Engineer: The target is a glycosyltransferase 2-like domain-containing protein from unclassified Kyanoviridae.

Target sequence: MEIKVSVVIPCYEYGGKGVRYLSDMFRTISQQTLKEVEVIVTDQSVDTEIEDFCNDNIFDLNIIYFRDEEHRGDVATNMNIGMDLAKGEVVKMMFMDDYFYTKDALEKTYNALMNSDKMWLVCGTNHTRDDGRTFDTFLMPRWNDNMLRARGNNTMSGVAVISYKNKDMDVRWDPKTCMLLDIDFYYSLRTKYGDCYYLNDCLMTQRVNKDALSSTISDEVVQKEFEYCRKKHGITL

Starting minibinder sequence: SYQKILERYDRVVRELSRKKRSLSDGEDADLKERIFQHLIRLYGLVGYSQITGNAEPLIEALEESEKFLKEN

The two are predicted to dock like this:
């Protein structure tokens, strides 16, 4: 069967919340109008809880599970493994704590991107602060040349908004980044392929989570990432 | 609070999953199936509580699963 969309999900224990987060996302995938979908789980967990959940496959999804024991803590490499496993015409990137907001999210994404001359697409997103009980703040990604400047506001939003054409996709996530992972990827995509397609629909929900990786990274590490990314992308202050 | 219900959910699901993995497919097949049914119910009811705002069925199911774990 032809796969139209590969949903790529880098995973880890997430403090014991990983199975619940994935079950929310898998439920919203199972409800999608687009059915030609594969779900790629690249798991850096030490324990087996995510593996067991995937094997139980209670939502009857086309799951491809891969355990990465060699690169624990390296989110970029975890994502790159998933990109390399993907067989769909379109790849949809997801963090494990995000999920789809509408039932036609994948269908709209696939159709918009495949009917365009763009290599990559971003969609609108909302947010939840109470585990999906309420939703607030719709954001539509927009490009801002200042994202890698001193303060560097991310106007494109996080990973949950991005999709791309799989054929000839040569850009990869940079393992030398962690805090700036998404910004670096957007700059690399734009440099290589030009602007993305802007799909002005709220298709994704992002959790606002106090336990996110960003809350554990020192200011010194973040500053070094900015310096690295500016040099990489030719940006002078 | 709903946050505390979700923390309880995470613990119960983890305990059920670990117990299921520790059991043999042959001699423990009935118990493994019973655990699986508890997990399916909990996965569905957490989604229900999020969509409807009504966590009472989830709380009831958590109590049943906790009793099941204590007895088995």

Analyst: All structures and binding outcomes here come from computation, not measurement.

Engineer: How does the starting binder fare with Y48F?

Analyst: It comes out ahead in the prediction and becomes the current lead. The replacement removes a hydroxyl from helix 2, but neither ring makes a lasting contact with the target. Elsewhere, binder I40 now rests against target I58. Any benefit seems indirect, and the contacts at position 48 don't explain it.

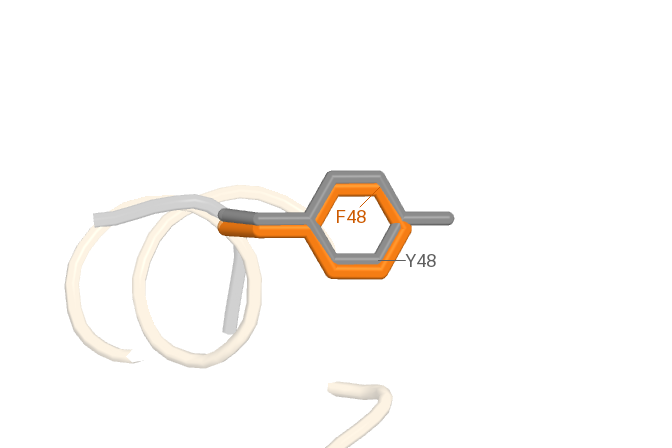
Y48F, with the old side chain gray and the new one orange; target residues, otherwise blue, are too distant to be drawn. These views use one predicted model apiece and draw its polar contacts as dashes; the text counts only contacts that most of the models share.

Engineer: What does K20R+V46Y do on top of that?

Analyst: The pair is predicted to be helpful, and both are kept. On helix 1, binder R20 retains the lysine's salt bridge to target D56. On helix 2, valine only grazes the target's own R20, whereas Y46 lies against target R20, S23 and D24 and hydrogen-bonds to D24. Binder D10 also gains target K17, and binder R18 pairs with target D47, while binder F36 loses target I58 and binder Q50 loses its bond to D24. The tyrosine's reach is a plausible cause, though neither replacement is isolated.

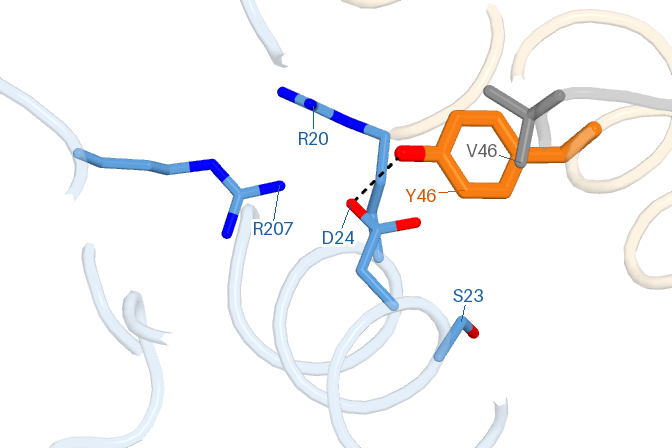
V46Y with target R20, S23, D24 and R207.

Engineer: And L6V+R18N?

Analyst: That design falls far behind the current lead in the prediction. Both positions are on helix 1, where L6 sits against target R20 and D131, and R18 forms salt bridges with target D47 and E49. The variant has no reliable placement on the target. Valine's shorter reach, the missing positive charge or both could be responsible.

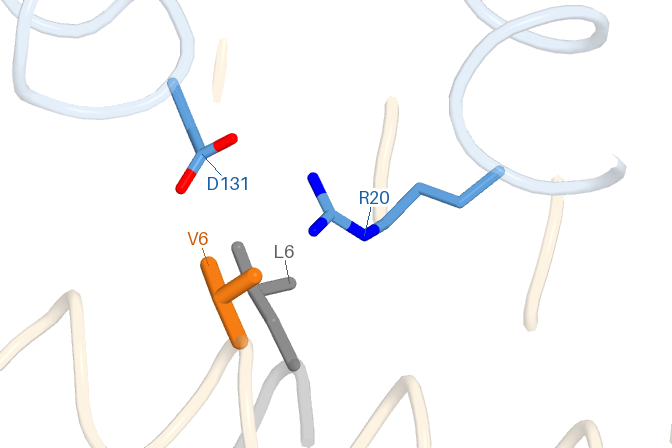
L6V with target R20 and D131.

Engineer: What about R20W+Q50I in the binder?

Analyst: It is predicted to be very harmful, so neither is kept. In the current lead, binder R20 pairs with target D56, and Q50 on helix 2 hydrogen-bonds to the backbone of target D131. Tryptophan has no charge and isoleucine's side chain cannot hydrogen-bond, which may explain why no dependable bound arrangement emerges.

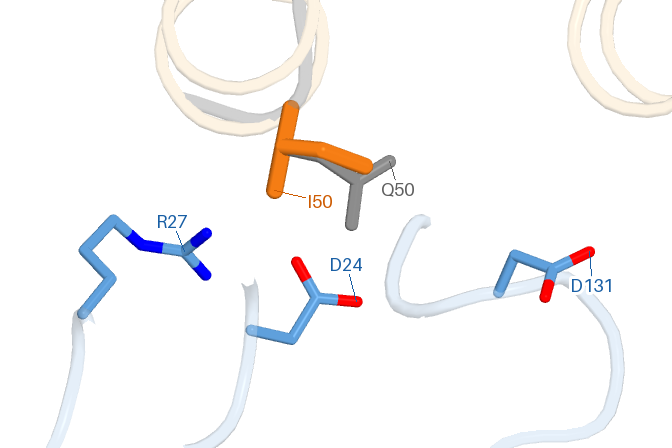
Q50I with target D24, R27 and D131, the variant overlaid on the earlier design's pose.

Engineer: How does Q3Y+D10Q compare?

Analyst: It comes out far behind in the prediction. On helix 1, Q3 only brushes target D131, but D10 lies against target K17 and R20 and forms a salt bridge with that arginine. Removing an acid from this basic patch is the likelier problem. However, the variant's position on the target is uncertain, and the tyrosine may contribute.

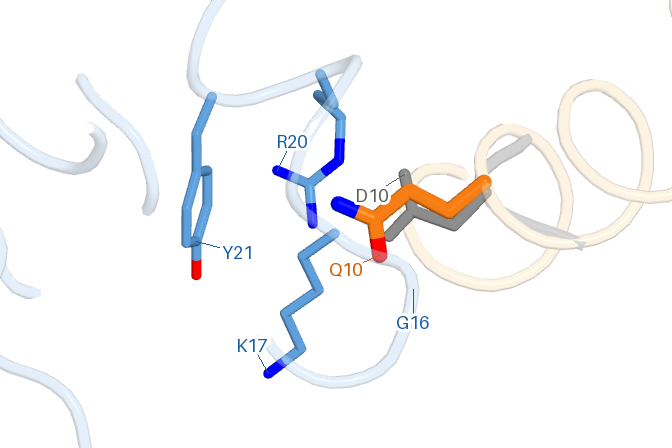
D10Q with target G16, K17, R20 and Y21, the variant overlaid on the earlier design's pose.

Engineer: What happens with V13A alone?

Analyst: It is predicted to be very harmful. V13, on helix 1, makes only glancing contact with target V19, yet with alanine the binder cannot be placed reliably. So light a contact hardly explains the size of the effect. Perhaps valine fills space that supports the neighbouring interface or the binder's own fold.

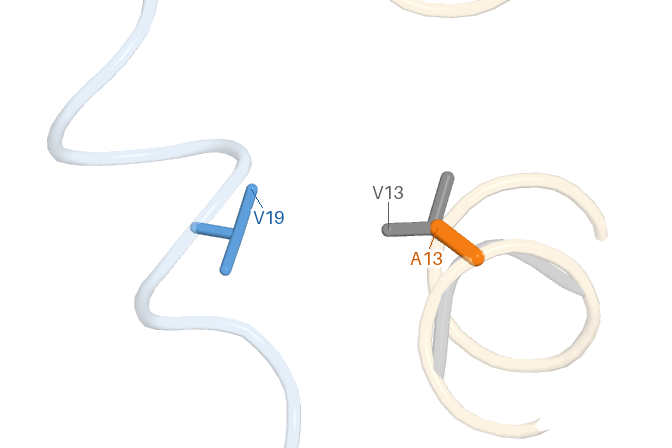
V13A with target V19, the variant overlaid on the earlier design's pose.

Engineer: Where does Q50Y+G53Q land?

Analyst: Behind the current lead in the prediction. Binder Y50 gives up the glutamine's bond to the backbone of target D131, instead resting on target R27 and G132 and hydrogen-bonding to target Y99. Binder position 53, in a loop, skims target R133 with either residue. The new contacts don't account for the decline. The lost bond or the loss of glycine's flexibility might outweigh them.

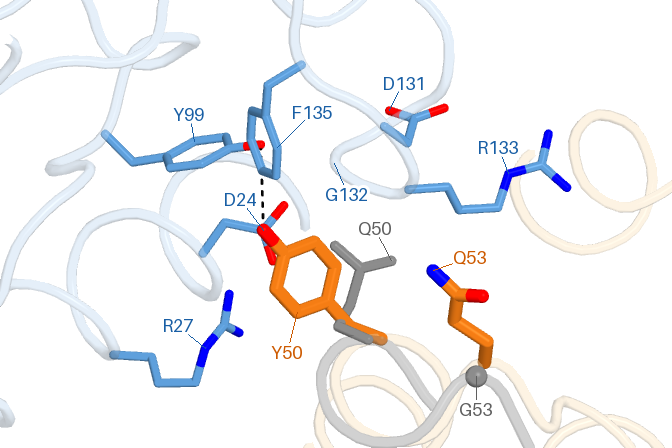
Q50Y+G53Q with target D24, R27, Y99, D131, G132, R133 and F135.

Engineer: What is the prediction for F36R?

Analyst: It comes out ahead and joins the current lead. On helix 2, phenylalanine lies against target D56, while arginine only just reaches it. A positive, water-friendly side chain probably suits the surroundings of that acid better than a hydrophobic ring, although no salt bridge from R36 appears in this design.

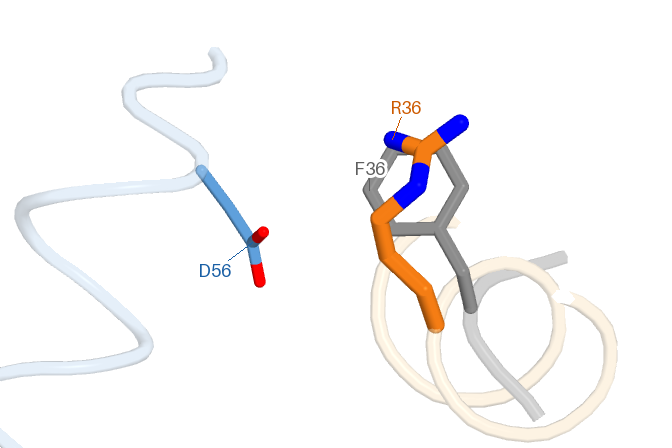
F36R with target D56.

Engineer: With R36 in place, what does Q3N+V13F do?

Analyst: The prediction puts it far behind, and it is set aside. In the current lead, binder Q3 has no persistent target contact, while V13 now sits against target V19. The variant yields no trustworthy complex. Crowding by the larger ring at position 13 is a reasonable guess, but this pair cannot separate the two replacements.

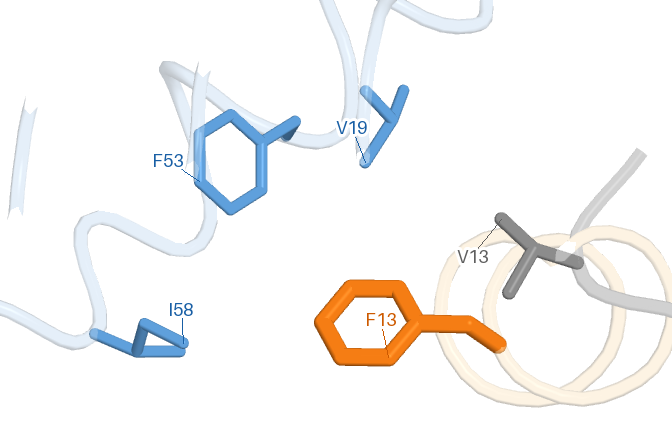
V13F with target V19, F53 and I58.

Engineer: And Y43K?

Analyst: This replacement is predicted to be very harmful. Y43, on helix 2, covers a hydrophobic patch formed by target V19, F53 and I58. With lysine, the binder has no convincing placement. A flexible, charged side chain is presumably a poor substitute for a broad ring on that surface.

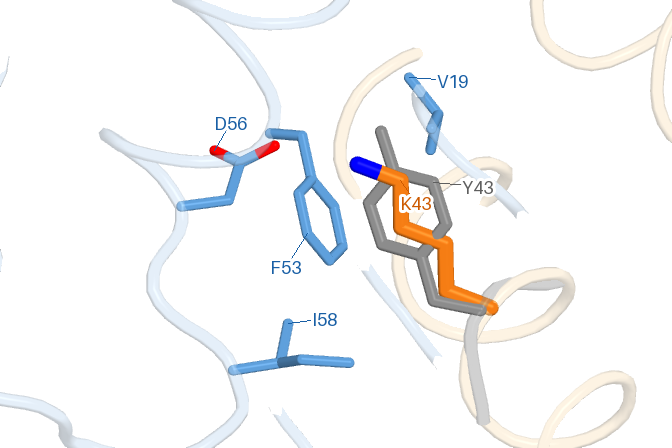
Y43K with target V19, F53, D56 and I58, the variant overlaid on the earlier design's pose.

Engineer: How does Y9W fare?

Analyst: It comes out behind in the prediction, so tyrosine stays. On helix 1, Y9 leans on target R20. Tryptophan keeps that contact and adds target V19, and binder R18 gains a salt bridge to target E49. But binder I13's predecessor in that role, the valine, is not what covers V19 any longer: V13 loses its contact, suggesting that the bigger ring displaces a useful neighbour.

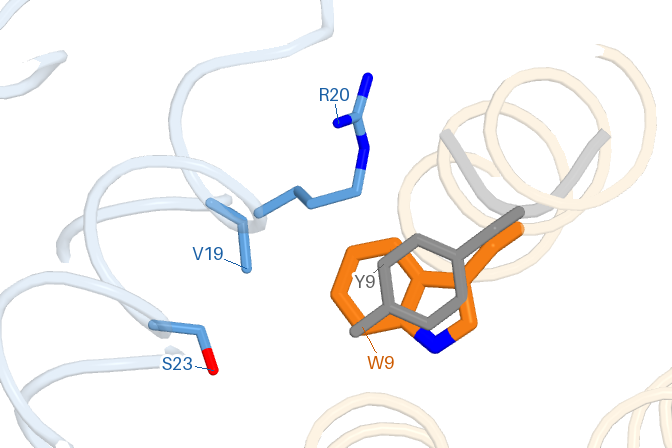
Y9W with target V19, R20 and S23.

Engineer: What about V13I+S49A?

Analyst: Together they are predicted to be helpful, and this design becomes the current lead. Binder I13 rests on target V19 as valine does, with one more carbon. On helix 2, S49 grazes target R133, whereas alanine has no regular target partner. Binder Q50 also regains its hydrogen bond to target D24. Isoleucine may fit more snugly, but the credit belongs to the pair.

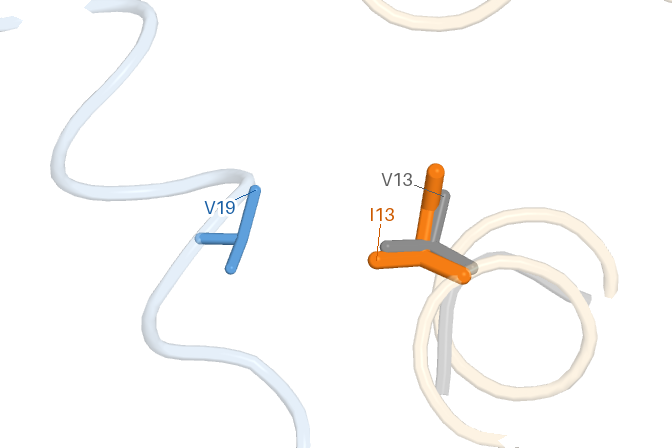
V13I with target V19.

Engineer: What comes of Y46A+F48Y?

Analyst: That design ends up far behind in the prediction. Alanine loses all of binder Y46's contacts with target R20, S23 and D24, including the hydrogen bond. Binder S17 leaves target E49 and binder I51 leaves target R27, although Q50 gains a bond to that arginine. Losing the ring at 46 probably matters, but F48Y, still without a lasting target contact, also reverses a replacement predicted to help on its own.

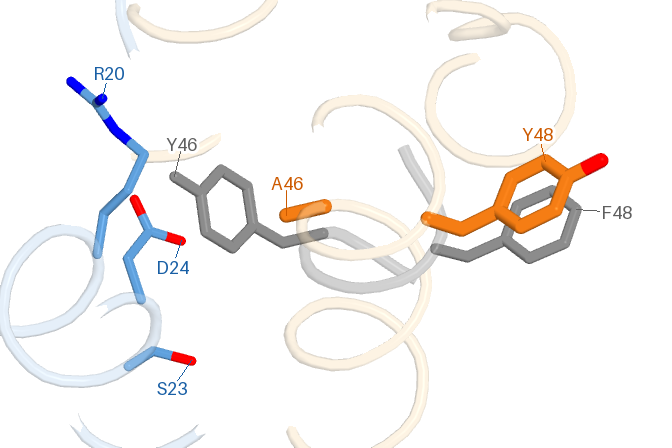
Y46A+F48Y with target R20, S23 and D24.

Engineer: And R20F+I51E in the binder?

Analyst: The combination is predicted to be very harmful. Binder F20 trades the salt bridge with target D56 for packing against D56 and I58. On helix 2, E51 loses the isoleucine's contact with target R27, despite their opposite charges. The binder shifts: its R21 gains contacts with target D52 and D56, including a salt bridge to D56, while its D10 stops packing against target K17 and R20, and its I13 leaves target V19. The new contacts seem to come at the expense of the established fit.

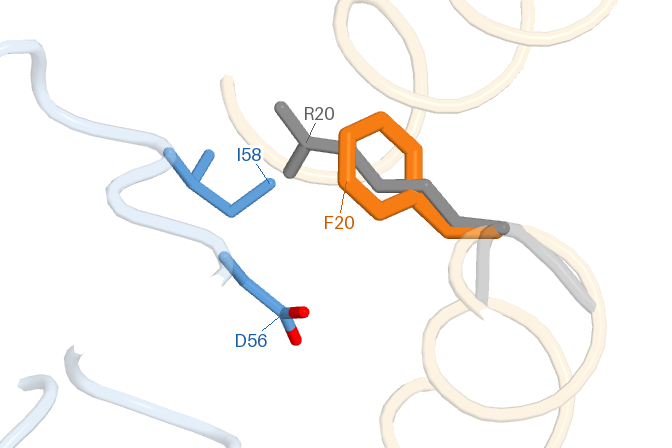
R20F with target D56 and I58, the old binder overlaid on the new pose.

Engineer: How does Y43Q compare with the current lead?

Analyst: It comes out behind in the prediction. Glutamine still lies against target F53 and I58 but loses V19. Binder R14 gains a hydrogen bond to the backbone of target G15, and binder R36 a salt bridge with target D56, without making up the difference. Taken with Y43K, this suggests that the patch prefers a broad ring and tolerates a neutral side chain better than a positive one.

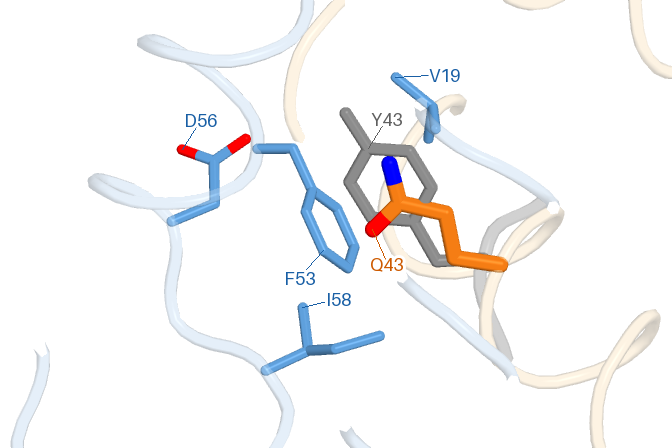
Y43Q with target V19, F53, D56 and I58.

Engineer: What does Q3E+G44L do?

Analyst: It is predicted to be harmless, coming out about level, so the current lead stays. Binder E3 loses the glutamine's faint contact with target D131. Position 44, on helix 2, only skims target I58 as either glycine or leucine. Both sites appear peripheral, though opposing effects could cancel.

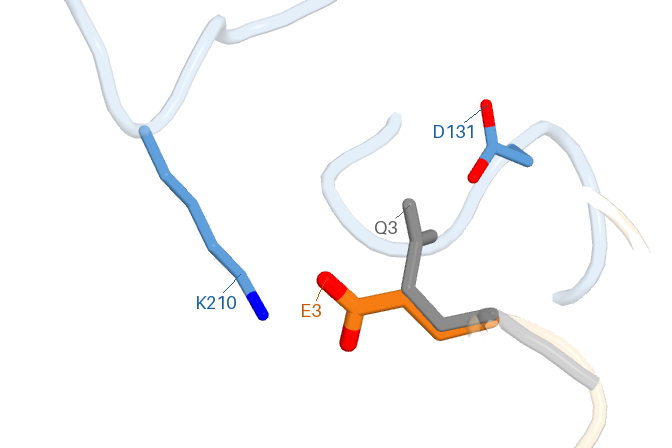
Q3E with target D131 and K210.

Engineer: What about I13F?

Analyst: The prediction places it far behind. Phenylalanine still meets target V19, but binder R18 loses its salt bridge to target D47, and binder Y46 loses target S23. The ring may be too bulky to let both helices settle. Since alanine also fares badly here, position 13 seems to need a medium-sized, branched side chain.

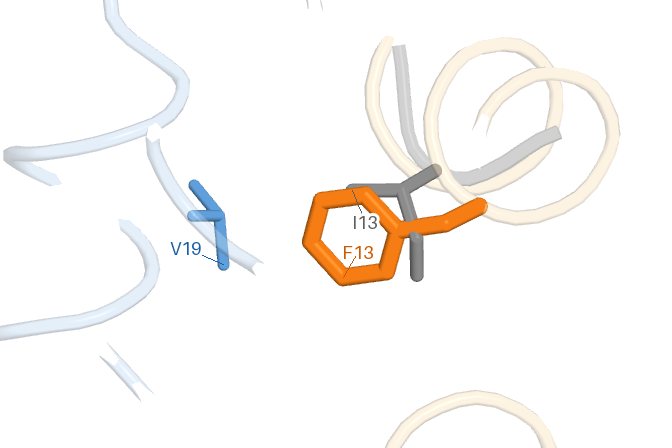
I13F with target V19.

Engineer: Which design is best overall?

Analyst: The one carrying V13I+K20R+F36R+V46Y+Y48F+S49A. It comes out far ahead of the start in the prediction, and its interface is modelled with confidence.

Final sequence: SYQKILERYDRVIRELSRKRRSLSDGEDADLKERIRQHLIRLYGLYGFAQITGNAEPLIEALEESEKFLKEN

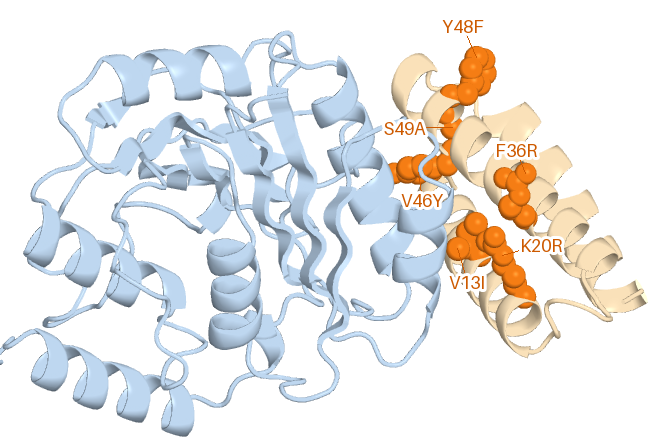
The whole final complex, with the target pale blue, the binder pale orange and side chains that differ from the start as orange spheres.

Engineer: So what does this target want from a binder?

Analyst: The predictions favor closely fitted hydrophobic cover for target V19, F53 and I58, supplied by binder I13, I40 and Y43. Single replacements give the clearest guidance here: isoleucine or valine at 13, and an aromatic ring at 43. They also favor tyrosine over tryptophan at 9, arginine over phenylalanine at 36, and phenylalanine over tyrosine at 48, away from the target.

Around that centre, the favored design matches charges, with binder D10 facing target K17 and R20, and binder R18 and R20 facing target D47 and D56. Binder Y46 and Q50 hydrogen-bond to target D24, while the aliphatic L6 and I51 rest on target R20 and R27, respectively. Evidence for these positions comes from paired replacements, so their individual importance is less certain.

The predictions argue against alanine or phenylalanine at 13, lysine or glutamine at 43, and combinations that strip away the salt bridges or the ring at 46. They favor preserving the fit of both helices over adding a contact that disturbs it.